Scientist: A serine on an exposed loop marks this site on a CBS domain-containing protein from a Gammaproteobacteria bacterium. Facing it is a 71-residue minibinder, two helices joined by a long loop.

The target sequence is: MNAETTHTVSDIMQREVHSVDDDWTLDELARFLTDHQISGAPVTSVDGRLVGVVSLTDIVRHDSNTEGEAEQADTHEYYLHGLEMQMNPEDAETFHLDPGLSTRVRDVMTPMVFEVDENTSVEDAADTMVKGHIHRLLVTRNGRIAGIVTALDMVRALRDRLGNDTRAAASWR

The starting binder is: SRRLRRLRSFLRLLAYILYAFERNPFRMEFPDDGEDQEEAQRDLIRLLRRAIASVRRRIARAEARERRRAQ

Computed backbone of the complex, before any changes:
Amino acid sequence: MNAETTHTVSDIMQREVHSVDDDWTLDELARFLTDHQISGAPVTSVDGRLVGVVSLTDIVRHDSNTEGEAEQADTHEYYLHGLEMQMNPEDAETFHLDPGLSTRVRDVMTPMVFEVDENTSVEDAADTMVKGHIHRLLVTRNGRIAGIVTALDMVRALRDRLGNDTRAAASWR
Amino acid sequence: SRRLRRLRSFLRLLAYILYAFERNPFRMEFPDDGEDQEEAQRDLIRLLRRAIASVRRRIARAEARERRRAQ
């Protein structure tokens, strides 16, 4: 029996994907990302279709684009230290984002993503990662998020294949 | 003013993010630019610090403008 000779990304992908709604505000986005301890997430429309990716970097850069001026800002550690001293763990845990931010995820997101269909072979997905210099791909089924596959998933699958090939050849019963 | 309220709200948002990022390891999953995870997190922290400094300067300038108009 050789059922594992051709594998698709759906065979190795992580199926739990934390996605965000394109209609969320930036404060809803920031809370979600920090609660999950992730730097960004795929973005879905109200109908569940994958429409982009968004990150904390997009939040940070948003106001710079709105101003349209060159941001030469000499970052001064003393400003950052002063702000840090005002925010302690208890205040951070009870932090409520101000309703004054009305910008939506769709206004700052990147509307293009590195994705592959769930039936894409592991080899073709790996080639995409290598050529694109990227470490993860979103996996879709009919335009909807089905999972995420990482470079580590690829390495794990290779390691398991090499071990399984040895054991499978010797121990099939 | 409305602009000052927006700038102050944005500053609080950035400060909240920086506080969380400095104290916790984050998974740098998106966007994926092919960089080292630790380097990517350090670069984002630097960007956050620059953005906070920029917003603080813009708040100070807006406050100074409002004081001049009130005189």

Colleague: Every structure and binding change we discuss is a model's prediction, not an experimental observation.

Scientist: If we introduce E29P in the binder's loop, should we expect improvement?

Colleague: No, expect a decline. E29 packs against target R136, and its backbone hydrogen-bonds to target S39 and R136. The variant has no reliable pose, but proline restricts the backbone and lacks an amide hydrogen, which may disturb that arrangement.

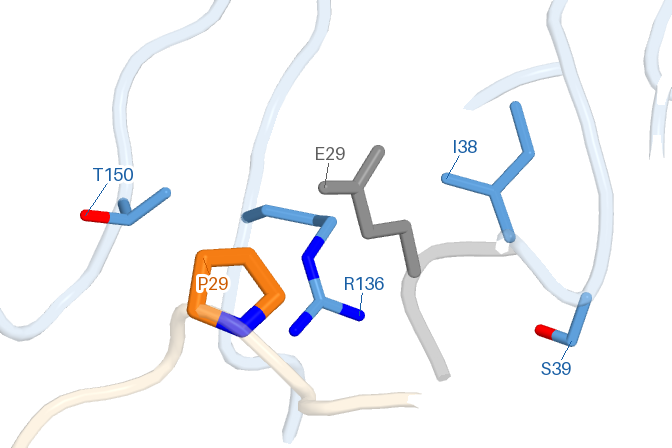
E29P laid onto the earlier pose near target I38, S39, R136 and T150, with the old side chain gray, the new orange and target residues blue. Only one of the repeated predictions is pictured each time, with dashes for its possible hydrogen bonds; the discussion ignores those that don't recur across predictions.

Scientist: How do Y19V in the first helix and L48N in the second change affinity?

Colleague: They probably lower it. Y19 lies against target M87, N88, P89 and A92, and L48 against target V60. Both substitutions reduce nonpolar surface, but the pose is uncertain and neither can be blamed alone.

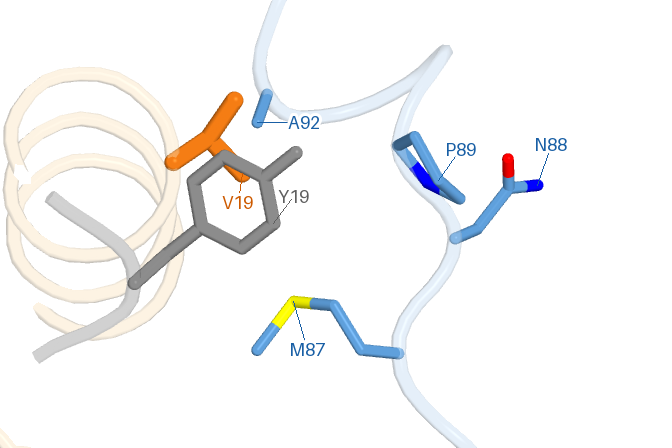
Y19V with target M87, N88, P89 and A92.

Scientist: Does the M28H loop variant bind more tightly than the best design so far?

Colleague: No, predicted binding is weaker. M28 rests on target S39 and makes a backbone hydrogen bond to target R136. A rigid ring may fit less easily than flexible methionine, though the model cannot place this variant confidently.

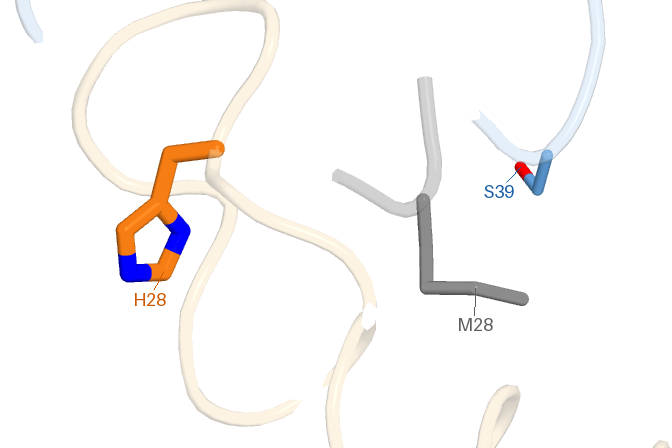
M28H laid onto the earlier pose beside target S39.

Scientist: Should we expect R27Q, next door, to help?

Colleague: No, expect a large decline, with no dependable pose. R27 pairs its backbone with target Q37 and S39 and packs against target I38. Glutamine could make the same backbone bonds, so these contacts don't readily explain the loss.

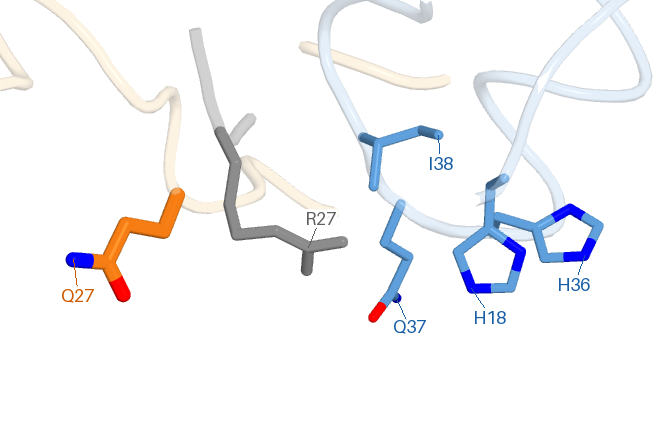
R27Q with target H18, H36, Q37 and I38.

Scientist: What do I17Y and R56H, one in each helix, do to affinity?

Colleague: They probably lower it sharply. I17 nestles among target A30, L56 and I59, while R56 touches target L83. Tyrosine may be too bulky for that hydrophobic patch, but the pose is unresolved and R56H could contribute.

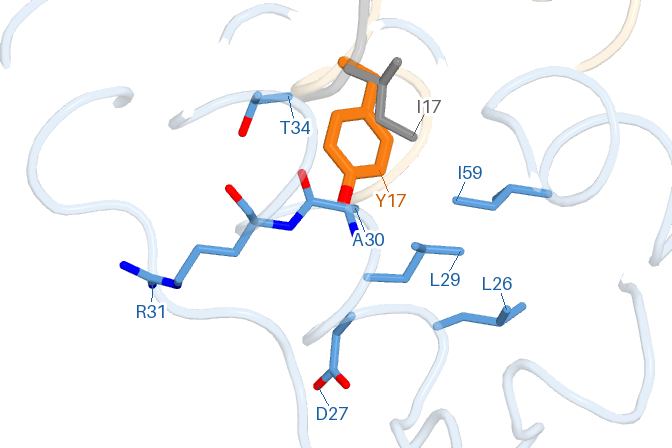
I17Y laid onto the earlier pose among target L26, D27, L29, A30, R31, T34 and I59.

Scientist: Does the variant with R6E in the first helix and E35K in the loop bind more tightly?

Colleague: No, predicted binding is far weaker, and its placement is unclear. Both reverse a charge, yet R6 only grazes target G100 and L101, and E35 only brushes target H135. Such faint contacts leave the result unexplained.

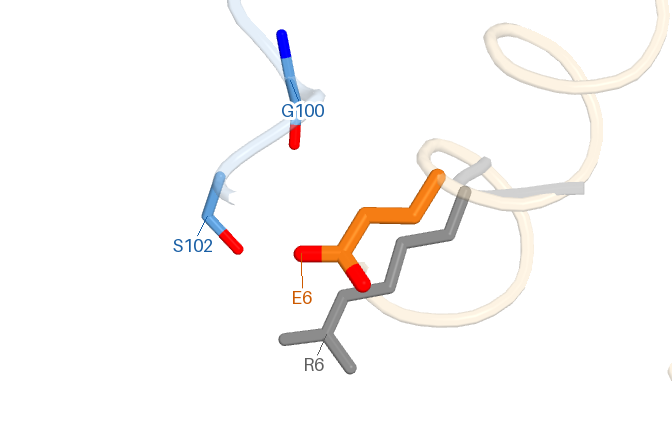
R6E near target G100 and S102.

Scientist: If we introduce F30M and D33A in the loop, should the binder improve?

Colleague: No, expect a decline. F30 sits against target G40, A41, P42, V53, L138 and I148, whereas D33 has no lasting contact. That largely nonpolar pocket may prefer a flat ring, although the paired substitutions and doubtful pose prevent a firm conclusion.

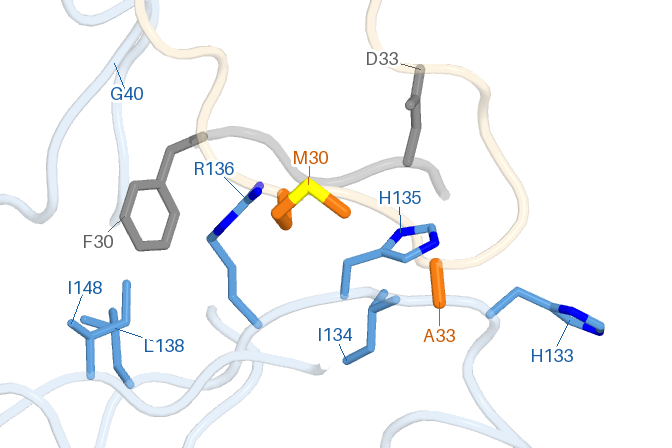
F30M and D33A laid onto the earlier pose near target G40, H133, I134, H135, R136, L138 and I148.

Scientist: How does P31A, in the same loop, change affinity?

Colleague: It probably raises it greatly, making this the best design so far. Either residue only skims target S55. Elsewhere, Y16 gains packing on target A30 and P25 a backbone hydrogen bond to target Q37, while some backbone bonds to target S39 and R136 disappear. Removing proline may let the loop settle more comfortably.

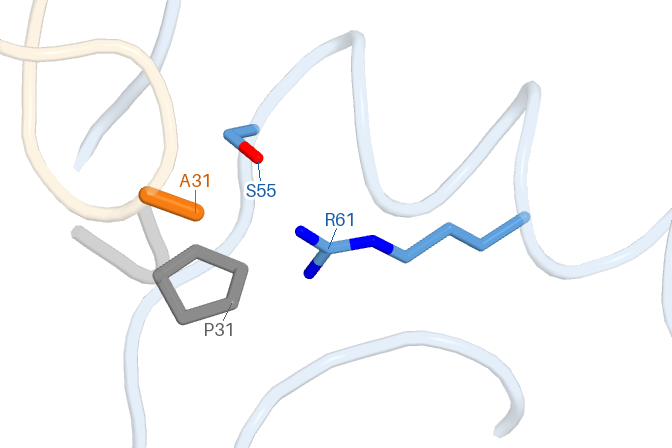
P31A near target S55 and R61.

Scientist: With A31 kept, do the helix substitutions S9H, L48T and S54K tighten binding?

Colleague: Yes, predicted binding is tighter, and all three carry forward. S9 hardly reaches target L101, but the longer H9 packs against target D98 and L101 and hydrogen-bonds to target D27. T48 retains the contact with target V60, and position 54 stays peripheral. Histidine is a plausible contributor, but the pose also shifts and no substitution is isolated.

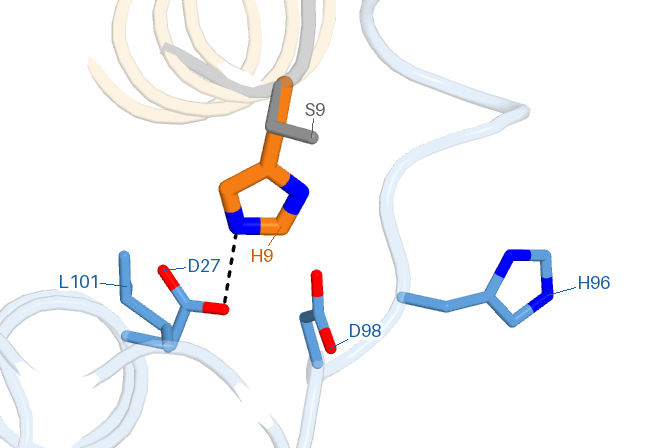
S9H with target D27, H96, D98 and L101, the old binder laid onto the new pose.

Scientist: Should we expect improvement from M28H and E29P together on this design?

Colleague: No, expect a large decline. H28 adds a hydrogen bond to target S39, but P29 loses glutamate's backbone bond to that serine and its salt bridge with target R136. The pose shifts, and P25 and R27 lose their contacts with target Q37 and I38, respectively. One new bond apparently cannot offset a loosened loop.

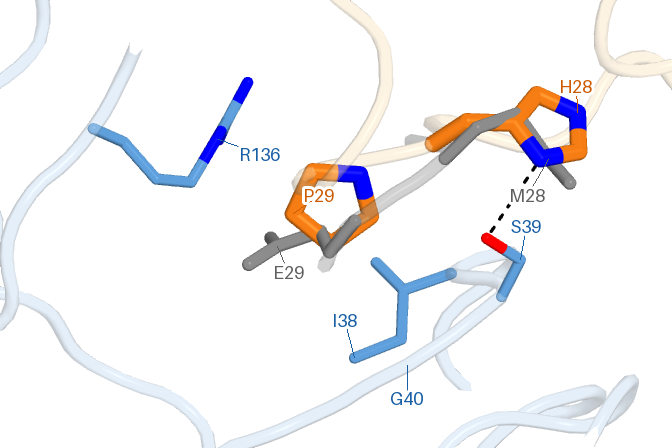
E29P and M28H with target I38, S39, G40 and R136.

Scientist: How do F26Y in the loop, with L47I and K54A in the second helix, affect affinity?

Colleague: They probably reduce it greatly, and no convincing pose emerges. F26 packs among target T34, Q37, I38 and L56, L47 meets target V60, and K54 is marginal. An added hydroxyl might be hard to accommodate at position 26, but the other substitutions may matter too.

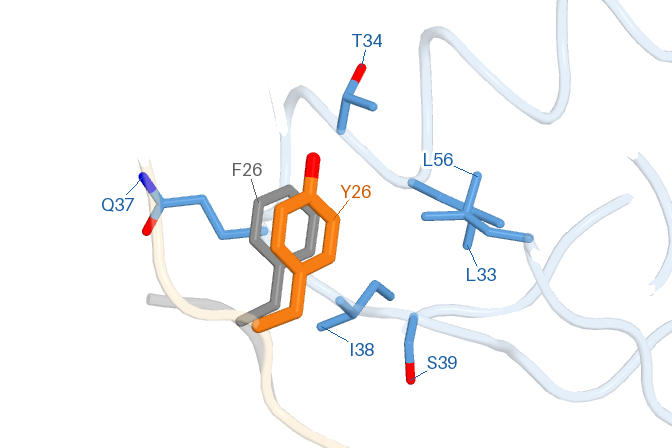
F26Y among target L33, T34, Q37, I38, S39 and L56.

Scientist: Does the variant with L7Q and F21L in the first helix bind more tightly?

Colleague: Yes, it is predicted to, and it becomes the best design so far. Position 7 loses a faint contact with target D63, and L21 only brushes target L56, where F21 packed. Meanwhile L13 gains target L26, L44 regains target L56, and F10 moves from target D63 to H62. The benefit may come indirectly, through repacking.

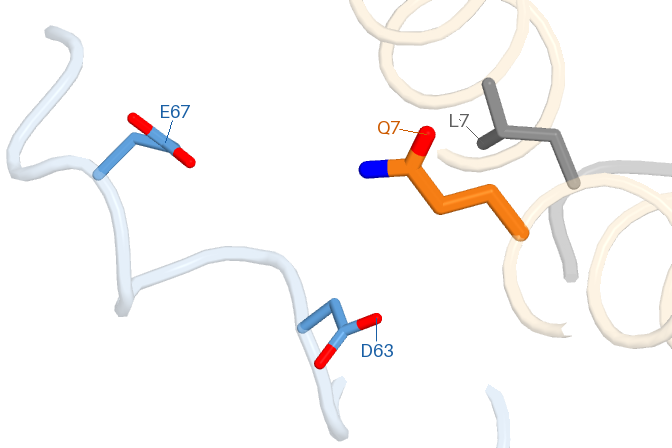
L7Q near target D63 and E67.

Scientist: Would E22H in the first helix and P25H in the loop improve on that?

Colleague: No, expect no meaningful change, so neither is kept. H22 removes a like-charge pairing with target E84. H25 loses the backbone bond to target Q37, while N24 gains a hydrogen bond to it. These effects may cancel.

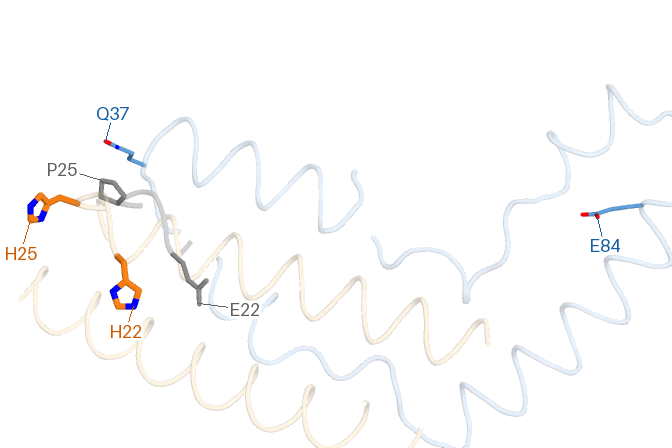
P25H and E22H with target Q37 and E84.

Scientist: How do D32N in the loop, plus R49M and R58H in the second helix, change affinity?

Colleague: They probably leave it unchanged, and are not adopted. The pose shifts, N32 loses aspartate's hydrogen bonds to target S39 and T57, and H58 loses arginine's salt bridge with target D63. Position 49 makes no stable contact either way. Those polar bonds seem dispensable.

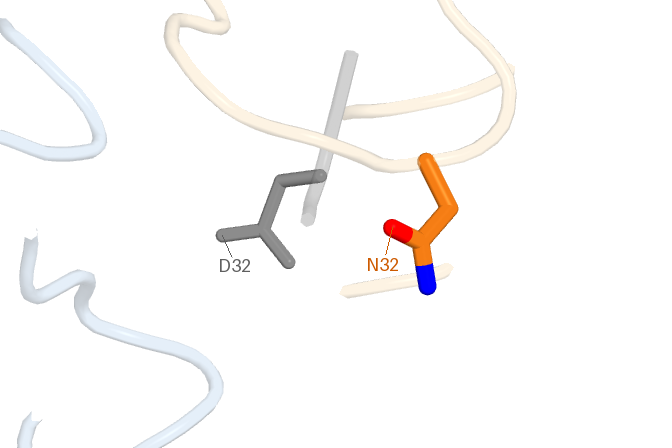
D32N, with the old binder laid onto the new pose and no target residue close enough to draw.

Scientist: Does the variant with Y19A, E35D and L47I bind more tightly?

Colleague: No, predicted binding is essentially unchanged, so the best design so far stands. A19 gives up tyrosine's packing on target P89, A92 and E93 and its hydrogen bond to E93. I47 only grazes target V60, and position 35 stays barely within reach of target H135. This design apparently tolerates losing those contacts.

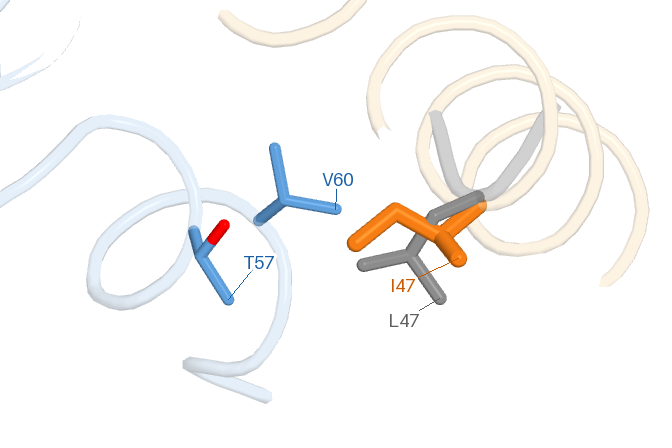
L47I near target T57 and V60, the old binder laid onto the new pose.

Scientist: If we introduce Y19W, D32N and L47V, should we expect improvement?

Colleague: No, expect no meaningful change, and these are also set aside. Despite its size, W19 holds none of tyrosine's contacts. N32 again loses its hydrogen bonds, and V47 scarcely reaches target V60. All three positions appear forgiving here.

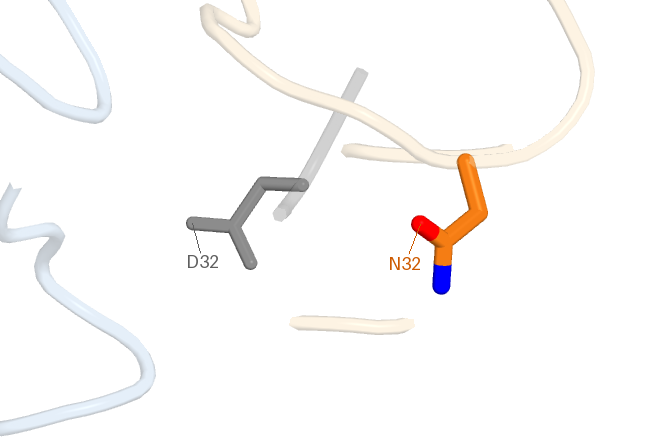
D32N, the old binder laid onto the new pose, with no target residue near enough to show.

Scientist: Which design is best overall?

Colleague: The one carrying L7Q, S9H, F21L, P31A, L48T and S54K. It is predicted to bind far better than the start, with a confidently modelled interface.

Its sequence is: SRRLRRQRHFLRLLAYILYALERNPFRMEFADDGEDQEEAQRDLIRLTRRAIAKVRRRIARAEARERRRAQ

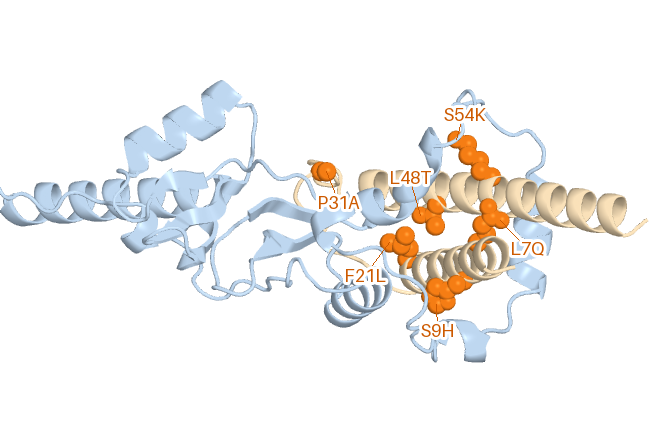
The final complex, target pale blue and binder pale orange, with side chains that differ from the start as orange spheres.

Scientist: So what does this target want from a binder?

Colleague: The predictions favor a largely hydrophobic helix face, with binder F10, L13, L14, Y16 and I17 covering target L26, A30, T34, L56, I59 and V60. Binder H9 adds a hydrogen bond to target D27, and L44 contributes nonpolar packing from the second helix.

In the binder's loop, they favor phenylalanines at 26 and 30 flanking R27, M28 and E29, which run along target Q37 to G40, with E29 pairing with target R136. Alanine is preferred to proline at 31, the clearest single gain. Binder positions 19, 32 and 47 look tolerant in the final design.

The predictions argue against R27Q, M28H and E29P, each unfavorable alone. On evidence from combined substitutions only, they also discourage tyrosine at 17 or 26, methionine at 30, and reversing the charges at 6 and 35 together.